The target was a DUF1127 domain-containing protein from Deinococcus, possibly a single domain of it, with this sequence: MTSRTRTDRLRLRNALWQQLRTTEPGAAGFEQTLARLADLTGWDRARILAGLGLTEPDLTTRSLPARRGG

The site spanned helices and adjoining loops, offering aromatic side chains (Trp17, Trp43), positive charges (Arg21, Arg47) and accessible backbone from Gly51 to Thr55.

The starting binder was an antibody Fv with these heavy and light chains: VH: QVQLQQSGPRLVRPSQTLSLTCAISGDSITNDDVAWSWIRQSPSRGLEWLGRTYYFFGWYNDYAVSVKSRITVNPDTSRNQFTLQLNSVTPEDTALYYCARQGFSSKLLRGAFGYWGQGTLVTVSS VL: QSALTQPASVSGSPGQSITISCTGTSSDVGRLGFVSWYQQHPDKAPKVLLYEVSKRPSGVSSRFSGSKSGNTASLTISGLQAEDQADYHCSSTRFLQAGVFGGGTKLTVL

This is the structural model for those sequences.
């Protein structure tokens, strides 16, 4: 990996991390951003959630995972 | 046992930079299950979170909007400590300053400031 | 100044129960708000009493309990004792973003 390419990956990683930290857990944008960050970094889902201070049970509560039709 | 020991000047003149240091024992500043915060307290404002640094495959910072343009929190991994720099201070920055460890997991008191430094009263005056 | 509203003072007699409220918004206390409570005696740093709304750290008396309803978190102290006379602070972080503190509550034990 070249120096410039490594710098671009670090910038994208930091942008995705910042975006993830400001997105409501359980919203559609949260999961999309998390998946992009996992793909970029090789971090698994549990590790990314731990960095946010979250666990999978936090995301499965009735108040959080409820979806509206559509 | 985790202990946070503060140091730094107690008198700062207006327009100068307030600088404080928090030394950590019983934990590592690179602990990726916590964040390292600065909090201040005054009679008029109560407790006020200022900012933090934390390690998660790299260093990150978060700063309170009220001070974001003037604050820097830096880790020093070689000394296992972190610093506060608050630029362009005014008498309204006079306060009792604390460093604190904030947990990211339930076993480390998730969301809470479980360990506090002893406090440093910083006076900003001519 | 503070984003979370607490009563300025409360009082109670030894053996009674008292409750201190901490009211915010749906974005800090209501949704995934990790509410914590601190006791602060004069000239001392705050000490954590509760985290994640109602969890007690090891060594904290079961006389301290917490709850949340809507955008209001509550600290209840049962069996009041003289040493409970202190300032009490609430704090909330939304899934560990920047935290906010309440204005503090002075508890007097009569």
């Amino acid at each position: 990996m070249t120096s410039r390419t490594r710098t671009d990956r670090l910038r994208l990683r930091n942008a995705l991390w910042q975006q993830l930290r400001t997105t409501e857990p359980g919203a559609a944008g949260f999961e999309q951003t998390l998946a992009r960050l996992a793909d970029l970094t090789g971090w698994d889902r549990a590790r990314i959630l731990a960095g946010l201070g979250l666990t999978e049970p936090d995301l499965t509560t009735r108040s959080l995972p409820a979806r509206r039709g559509g | 046992q985790v202990q946070l020991q503060q140091s730094g000047p107690r008198l700062v003149r207006p327009s100068q930079t307030l600088s404080l240091t928090c030394a950590i024992s019983g934990d590592s500043i690179t602990n990726d299950d916590v964040a390292w915060s600065w909090i201040r307290q005054s009679p008029s404002r109560g407790l006020e979170w200022l900012g933090r640094t934390y390690y998660f495959f790299g260093w990150y910072n978060d700063y309170a909007v009220s001070v974001k343009s003037r604050i820097t929190v830096n880790p020093d991994t070689s000394r296992n400590q972190f610093t506060l720099q608050l630029n362009s201070v005014t008498p309204e920055d006079t306060a009792l300053y604390y460093c604190a460890r904030q947990g990211f997991s339930s076993k480390l008191l998730r969301g809470a400031f479980g360990y506090w430094g002893q406090g440093t009263l910083v006076t900003v005056s001519s | 100044q503070s984003a979370l509203t607490q009563p300025a003072s409360v009082s109670g007699s030894p053996g009674q129960s008292i409750t201190i409220s901490c009211t915010g918004t749906s974005s800090d206390v209501g949704r995934l708000g990790f509410v914590s409570w601190y006791q602060q005696h004069p000239d001392k740093a705050p000490k954590v009493l509760l985290y994640e709304v109602s969890k007690r750290p090891s060594g904290v008396s079961s006389r301290f309990s917490g709850s949340k309803s809507g955008n209001t978190a509550s600290l209840t102290i049962s069996g009041l004792q003289a040493e409970d006379q202190a300032d009490y602070h609430c704090s909330s972080t939304r899934f560990l973003q920047a935290g906010v503190f309440g204005g503090g509550t002075k508890l007097t034990v009569l």

Residues were numbered sequentially along each chain, not by an antibody convention. All structures and outcomes were computed, with each comparison settled by a predicted interface rather than an experiment.

In the first step, light Arg94Ser ranked lower than the starting design and was dropped. The arginine, in CDR-L3, had formed a salt bridge with target Glu24, which a short, neutral serine could not supply. That loss was a plausible cause, although the variant could not be placed reliably on the target.

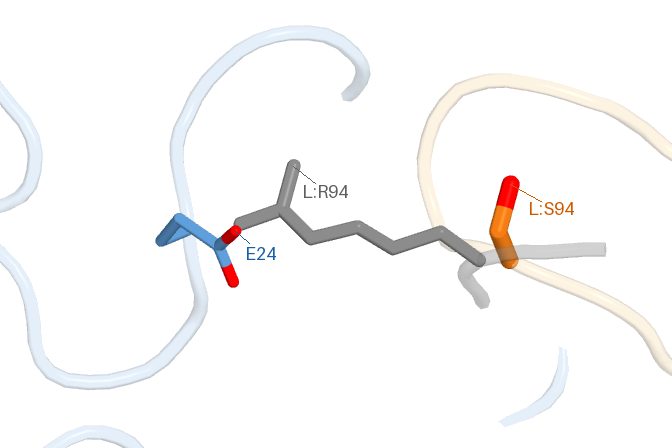
Light Arg94Ser is shown beside target Glu24, with the old side chain gray, the new one orange and the target residue blue. Here and below, any dashes link polar atoms that lie close in one sampled model; some don't hold up in repeat predictions, and the text doesn't count them.

Heavy Phe57Ile, in CDR-H2, underperformed the starting design in silico. Phenylalanine had rested against target Trp43 and Arg47 and made a backbone hydrogen bond to target Arg13. The variant's binding mode was uncertain, but a branched aliphatic side chain may have fitted that surface less well than a flat ring.

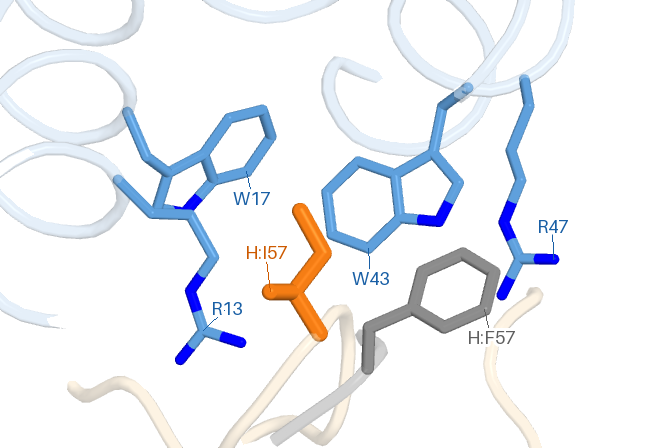
Heavy Phe57Ile is shown with target Arg13, Trp17, Trp43 and Arg47.

Heavy Tyr60Phe and heavy Phe104Tyr together ranked about level with the starting design and were not kept. Without its hydroxyl, heavy residue 60 in CDR-H2 lost a hydrogen bond to target Asn14 but stayed against target Trp17. Heavy residue 104 in CDR-H3 only grazed target Ala50, Gly51 and Gly53 with either ring. Elsewhere, light Phe95 gained contact with target Leu52.

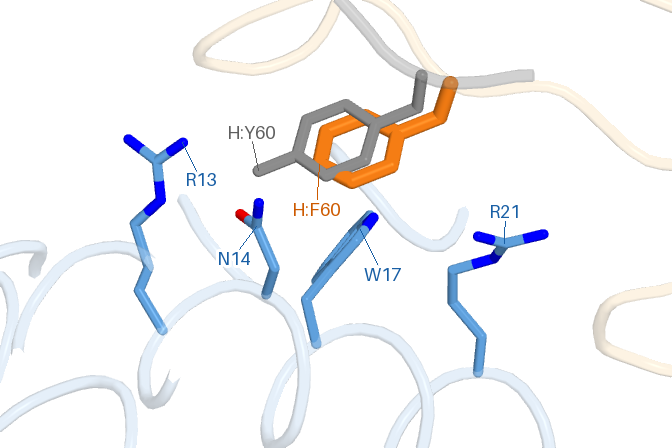
Heavy Tyr60Phe is shown with target Arg13, Asn14, Trp17 and Arg21.

The pairing of heavy Phe57Leu with light Leu96Glu was predicted to bind more weakly than the starting design. It removed the ring beside target Trp43 and Arg47 and put a charge where the light-chain leucine had met target Leu52. No dependable complex emerged, and either replacement could have been responsible.

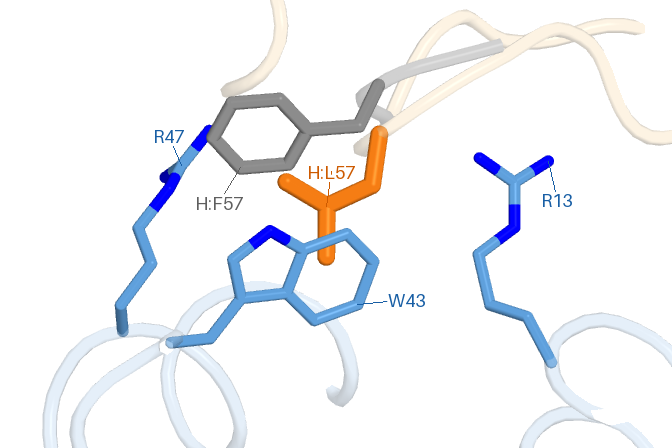
Heavy Phe57Leu is overlaid on the earlier design's pose, near target Arg13, Trp43 and Arg47.

Light Phe95Lys, in CDR-L3, ranked far higher than the starting design and became the best design so far. Phenylalanine had lain against target Arg21, Pro25 and Leu54, whereas lysine hydrogen-bonded to the backbone of target Leu20, Arg21 and Thr23. A helix ended there, and its free carbonyl oxygens probably suited an ammonium group better than a nonpolar ring.

The binder also shifted. Heavy Asp33 gained a salt bridge with target Arg47, and heavy Asp32 gained packing with target Trp43 and a backbone hydrogen bond to target Arg47. Heavy Arg52 no longer lay near the like charge of target Arg21. These changes may have contributed, despite lost contacts between heavy Phe57 and target Arg47 and between heavy Arg110 and target Gly53.

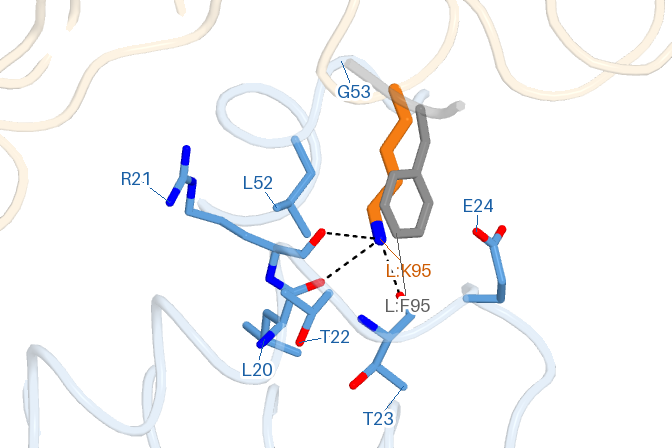
Light Phe95Lys is shown with target Leu20 through Glu24, Leu52 and Gly53.

On this new background, light Leu96Asn left the ranking essentially unchanged and was set aside. Leucine's packing against target Arg21 and Leu52 gave way to hydrogen bonds with the backbone of both, suggesting a roughly even exchange of nonpolar for polar contact.

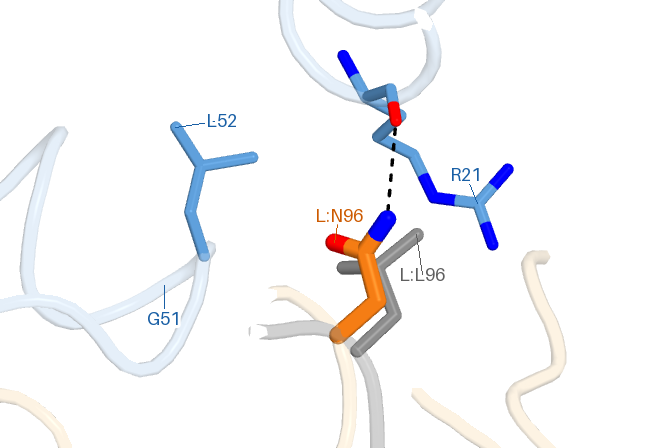
Light Leu96Asn is shown with target Arg21, Gly51 and Leu52.

Light Leu32Trp, in CDR-L1, greatly underperformed the best design so far in silico. The leucine had hydrogen-bonded through its backbone to target Thr55. A bulky indole may have been hard to accommodate so near that loop, though the variant's placement was too uncertain to confirm this.

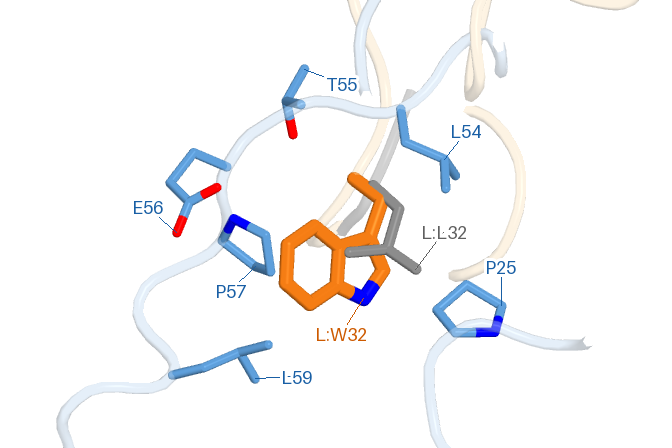
Light Leu32Trp is overlaid on the earlier design's pose, near target Pro25, Leu54, Thr55 and Pro57.

The next step combined heavy Tyr60Val with light Thr93Ile and ranked far lower. Valine retained tyrosine's contact with target Arg21 but lost the packing against target Trp17 and the hydrogen bond to target Asn14. Isoleucine still touched target Gly53 but lacked threonine's hydrogen bond to its backbone. Heavy Tyr54 also lost its bond to target Arg21. Both replacements removed polar contacts, and their shares of the decline could not be separated.

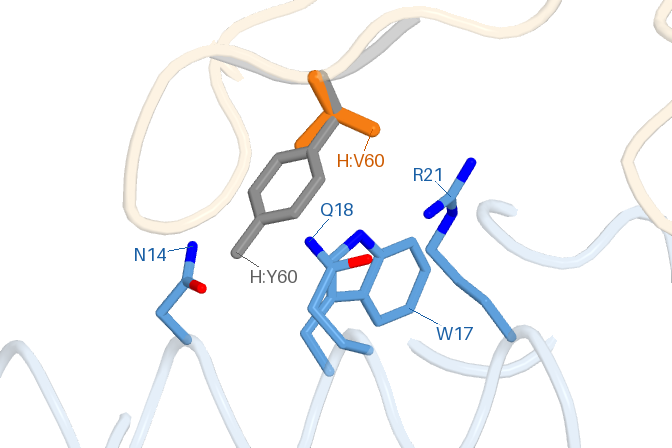
Heavy Tyr60Val is shown with target Asn14, Trp17, Gln18 and Arg21.

Light Arg31Asn performed on a par with the best design so far in silico and was not retained. This CDR-L1 position traded a backbone hydrogen bond to target Thr55 for packing against target Asp58. Its positive charge therefore seemed dispensable in this pose.

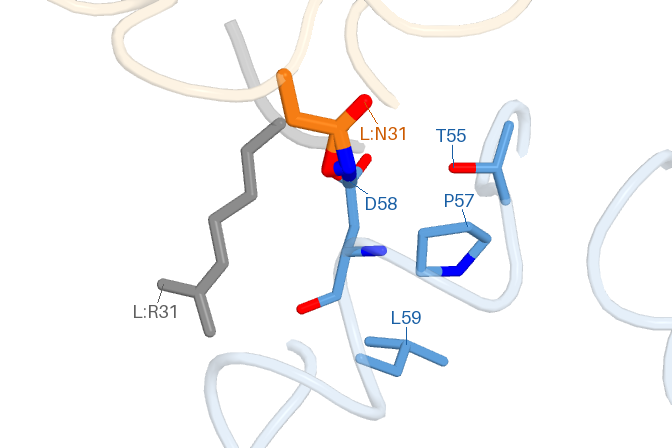
Light Arg31Asn is shown with target Thr55, Pro57, Asp58 and Leu59.

With heavy Tyr60Leu and light Leu96Glu, the binder was predicted to bind far more weakly. Leucine offered neither the hydroxyl for target Asn14 nor the ring that had met target Trp17 and Arg21. Glutamate introduced a charge at a position that had touched target Arg21 and Leu52. The prediction settled on no clear arrangement, and neither replacement was tested alone.

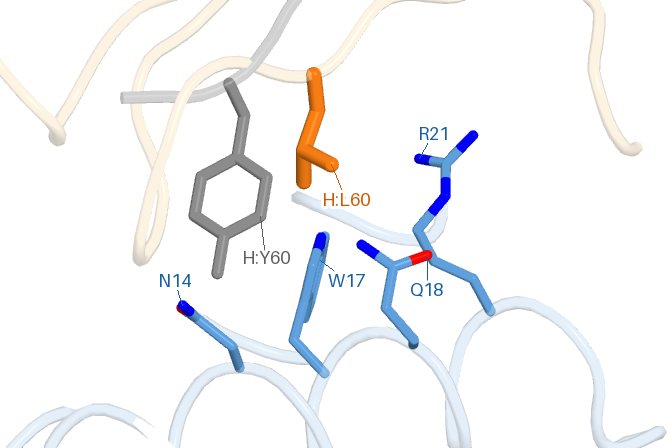
Heavy Tyr60Leu is shown with target Asn14, Trp17, Gln18 and Arg21.

Light Lys95Gln with light Leu96Asn ranked far below the best design so far. The new contacts could not be assigned with confidence. Because light Leu96Asn alone had been tolerated, losing the lysine was the likelier cause. A neutral amide probably could not match its charged hydrogen bonds to the backbone of target Leu20, Arg21 and Thr23.

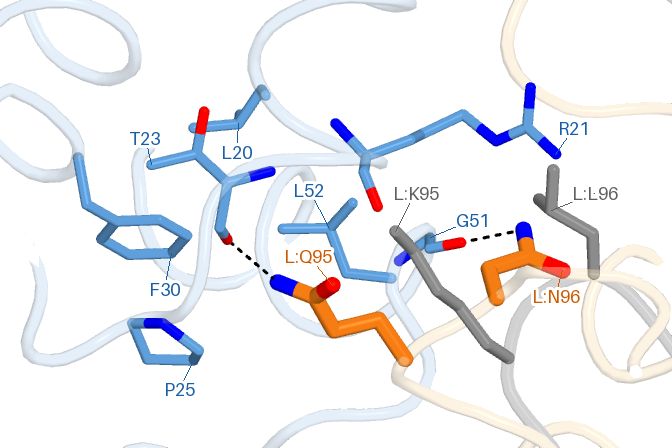
Light Lys95Gln and Leu96Asn are shown with target Leu20, Arg21, Thr23, Gly51 and Leu52.

Heavy Arg52Lys together with light Leu32Tyr underperformed by a wide margin in silico. The arginine had hydrogen-bonded to the backbone of target Gly51, and the leucine's backbone to target Thr55. Shorter reach at the first position or aromatic bulk at the second might have mattered, but no trustworthy pose was available to distinguish them.

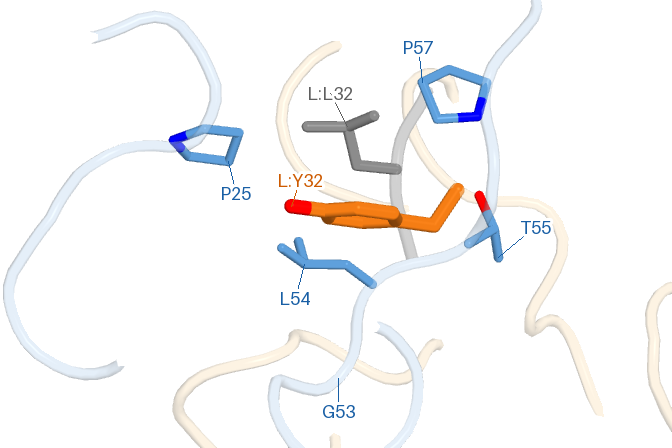
Light Leu32Tyr is overlaid on the earlier design's pose, near target Pro25, Gly53, Leu54, Thr55 and Pro57.

Heavy Tyr60Phe, this time alone, ranked far lower than the best design so far. The modelled complex was unreliable, but the only group removed was the hydroxyl, which pointed to the hydrogen bond with target Asn14. The same replacement had been tolerated alongside heavy Phe104Tyr in the starting design. The hydroxyl may have mattered more after the binder shifted, or the earlier partner may have masked its loss.

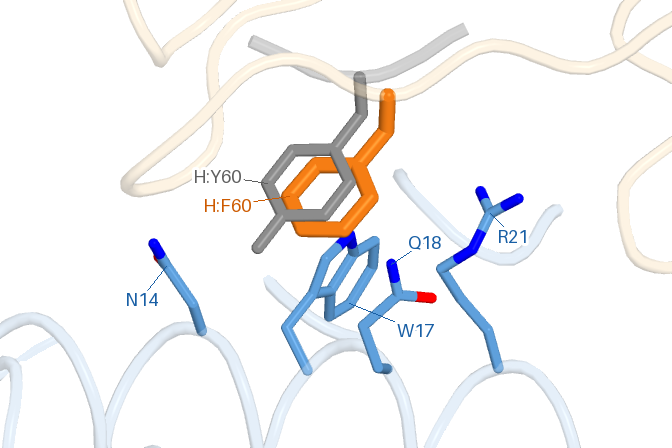
Heavy Tyr60Phe is shown with target Asn14, Trp17, Gln18 and Arg21.

Light Gly33Gln made little difference to predicted binding and was not carried forward. Glycine had scarcely reached target Gly53 and Thr55, whereas glutamine lay against target Leu54 and Thr55 and hydrogen-bonded to the latter. Light Arg31 and Leu32 meanwhile lost backbone hydrogen bonds to that threonine, perhaps cancelling the gain.

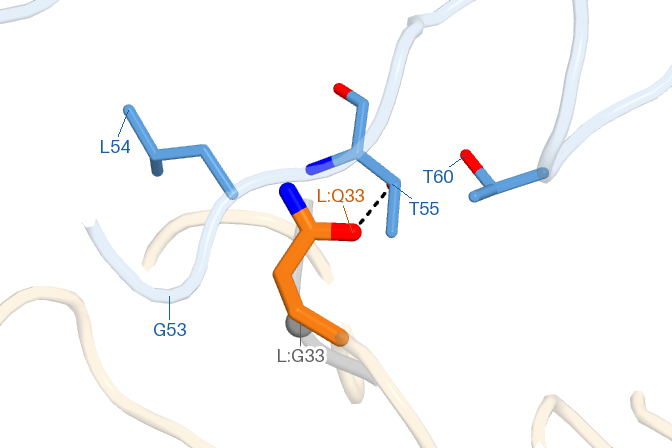
Light Gly33Gln is shown with target Gly53, Leu54, Thr55 and Thr60.

Heavy Phe56Trp with light Phe34Ser was predicted to bind more tightly than the best design so far, and both were kept. In CDR-H2, tryptophan preserved phenylalanine's contacts with target Trp17, Trp43 and Arg47 and extended to target Gly51. In CDR-L1, serine gave up packing against target Ala50, Gly53, Leu54 and Thr55, merely brushing the last. New contacts joined heavy Phe57 to target Asn14, heavy Arg110 to target Ala46, and the backbones of light Leu96 and target Leu52. A larger ring on one side and less bulk on the other may have improved the seating, but neither replacement could be credited alone.

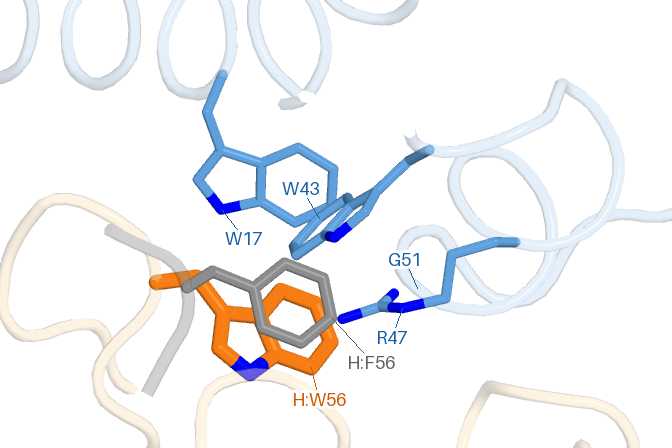
Heavy Phe56Trp is shown with target Trp17, Trp43, Arg47 and Gly51.

Added to that design, heavy Ser105Arg in CDR-H3 ranked far lower and was discarded. Serine had made only glancing contact with target Arg47, whereas arginine pressed against it, probably causing repulsion between the positive charges. Heavy Phe57 and Tyr60 also lost contacts with target Asn14.

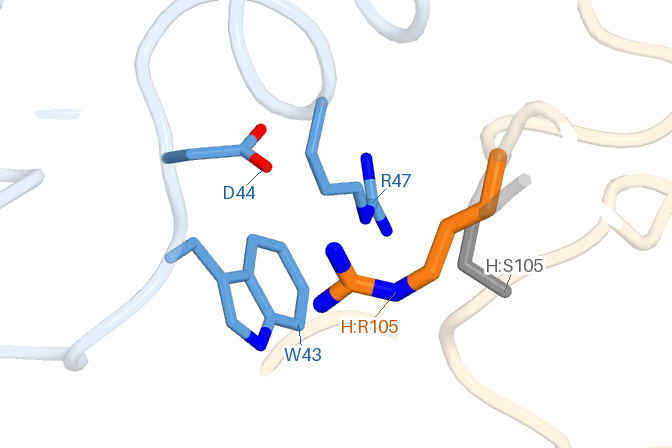
Heavy Ser105Arg is shown with target Trp43, Asp44 and Arg47.

The best design overall carried light Phe95Lys, heavy Phe56Trp and light Phe34Ser. It ranked far higher than the start, and its interface was predicted with moderate confidence.

Its sequences were: VH: QVQLQQSGPRLVRPSQTLSLTCAISGDSITNDDVAWSWIRQSPSRGLEWLGRTYYWFGWYNDYAVSVKSRITVNPDTSRNQFTLQLNSVTPEDTALYYCARQGFSSKLLRGAFGYWGQGTLVTVSS VL: QSALTQPASVSGSPGQSITISCTGTSSDVGRLGSVSWYQQHPDKAPKVLLYEVSKRPSGVSSRFSGSKSGNTASLTISGLQAEDQADYHCSSTRKLQAGVFGGGTKLTVL

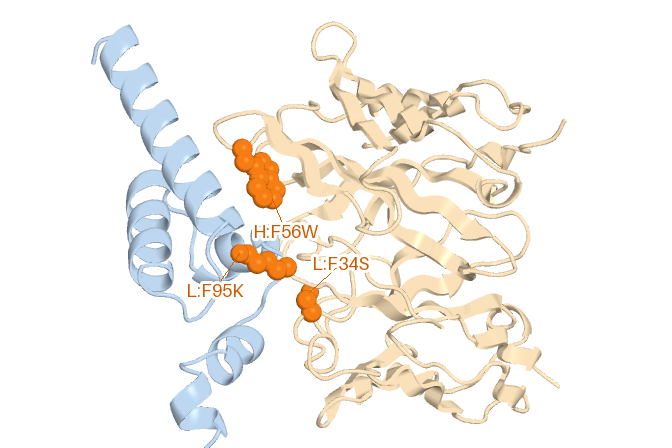
The whole final complex is shown with the target pale blue, the binder pale orange and side chains that differ from the start as orange spheres.

Against this target, the predictions favored an aromatic CDR-H2 face. Heavy Trp56, introduced alongside a small light Ser34, joined heavy Phe57 against target Trp17 and Trp43, while heavy Tyr60 supplied both a ring and a hydroxyl for target Trp17 and Asn14. They also favored lysine at light 95, facing the backbone of target Leu20, Arg21 and Thr23. Heavy Asp33 and Asp62, though never varied, paired with target Arg47 and Arg21, respectively. Light 31 and 96 tolerated asparagine, and light 33 tolerated glutamine.

The predictions disfavored aliphatic residues at heavy 57 and 60, large aromatics at light 32, and a positive charge at heavy 105 beside target Arg47. Removing light Arg94 was unfavorable in the starting design. Glutamate at light 96 appeared only in lower-ranking pairs, so it remained suspect without having been isolated.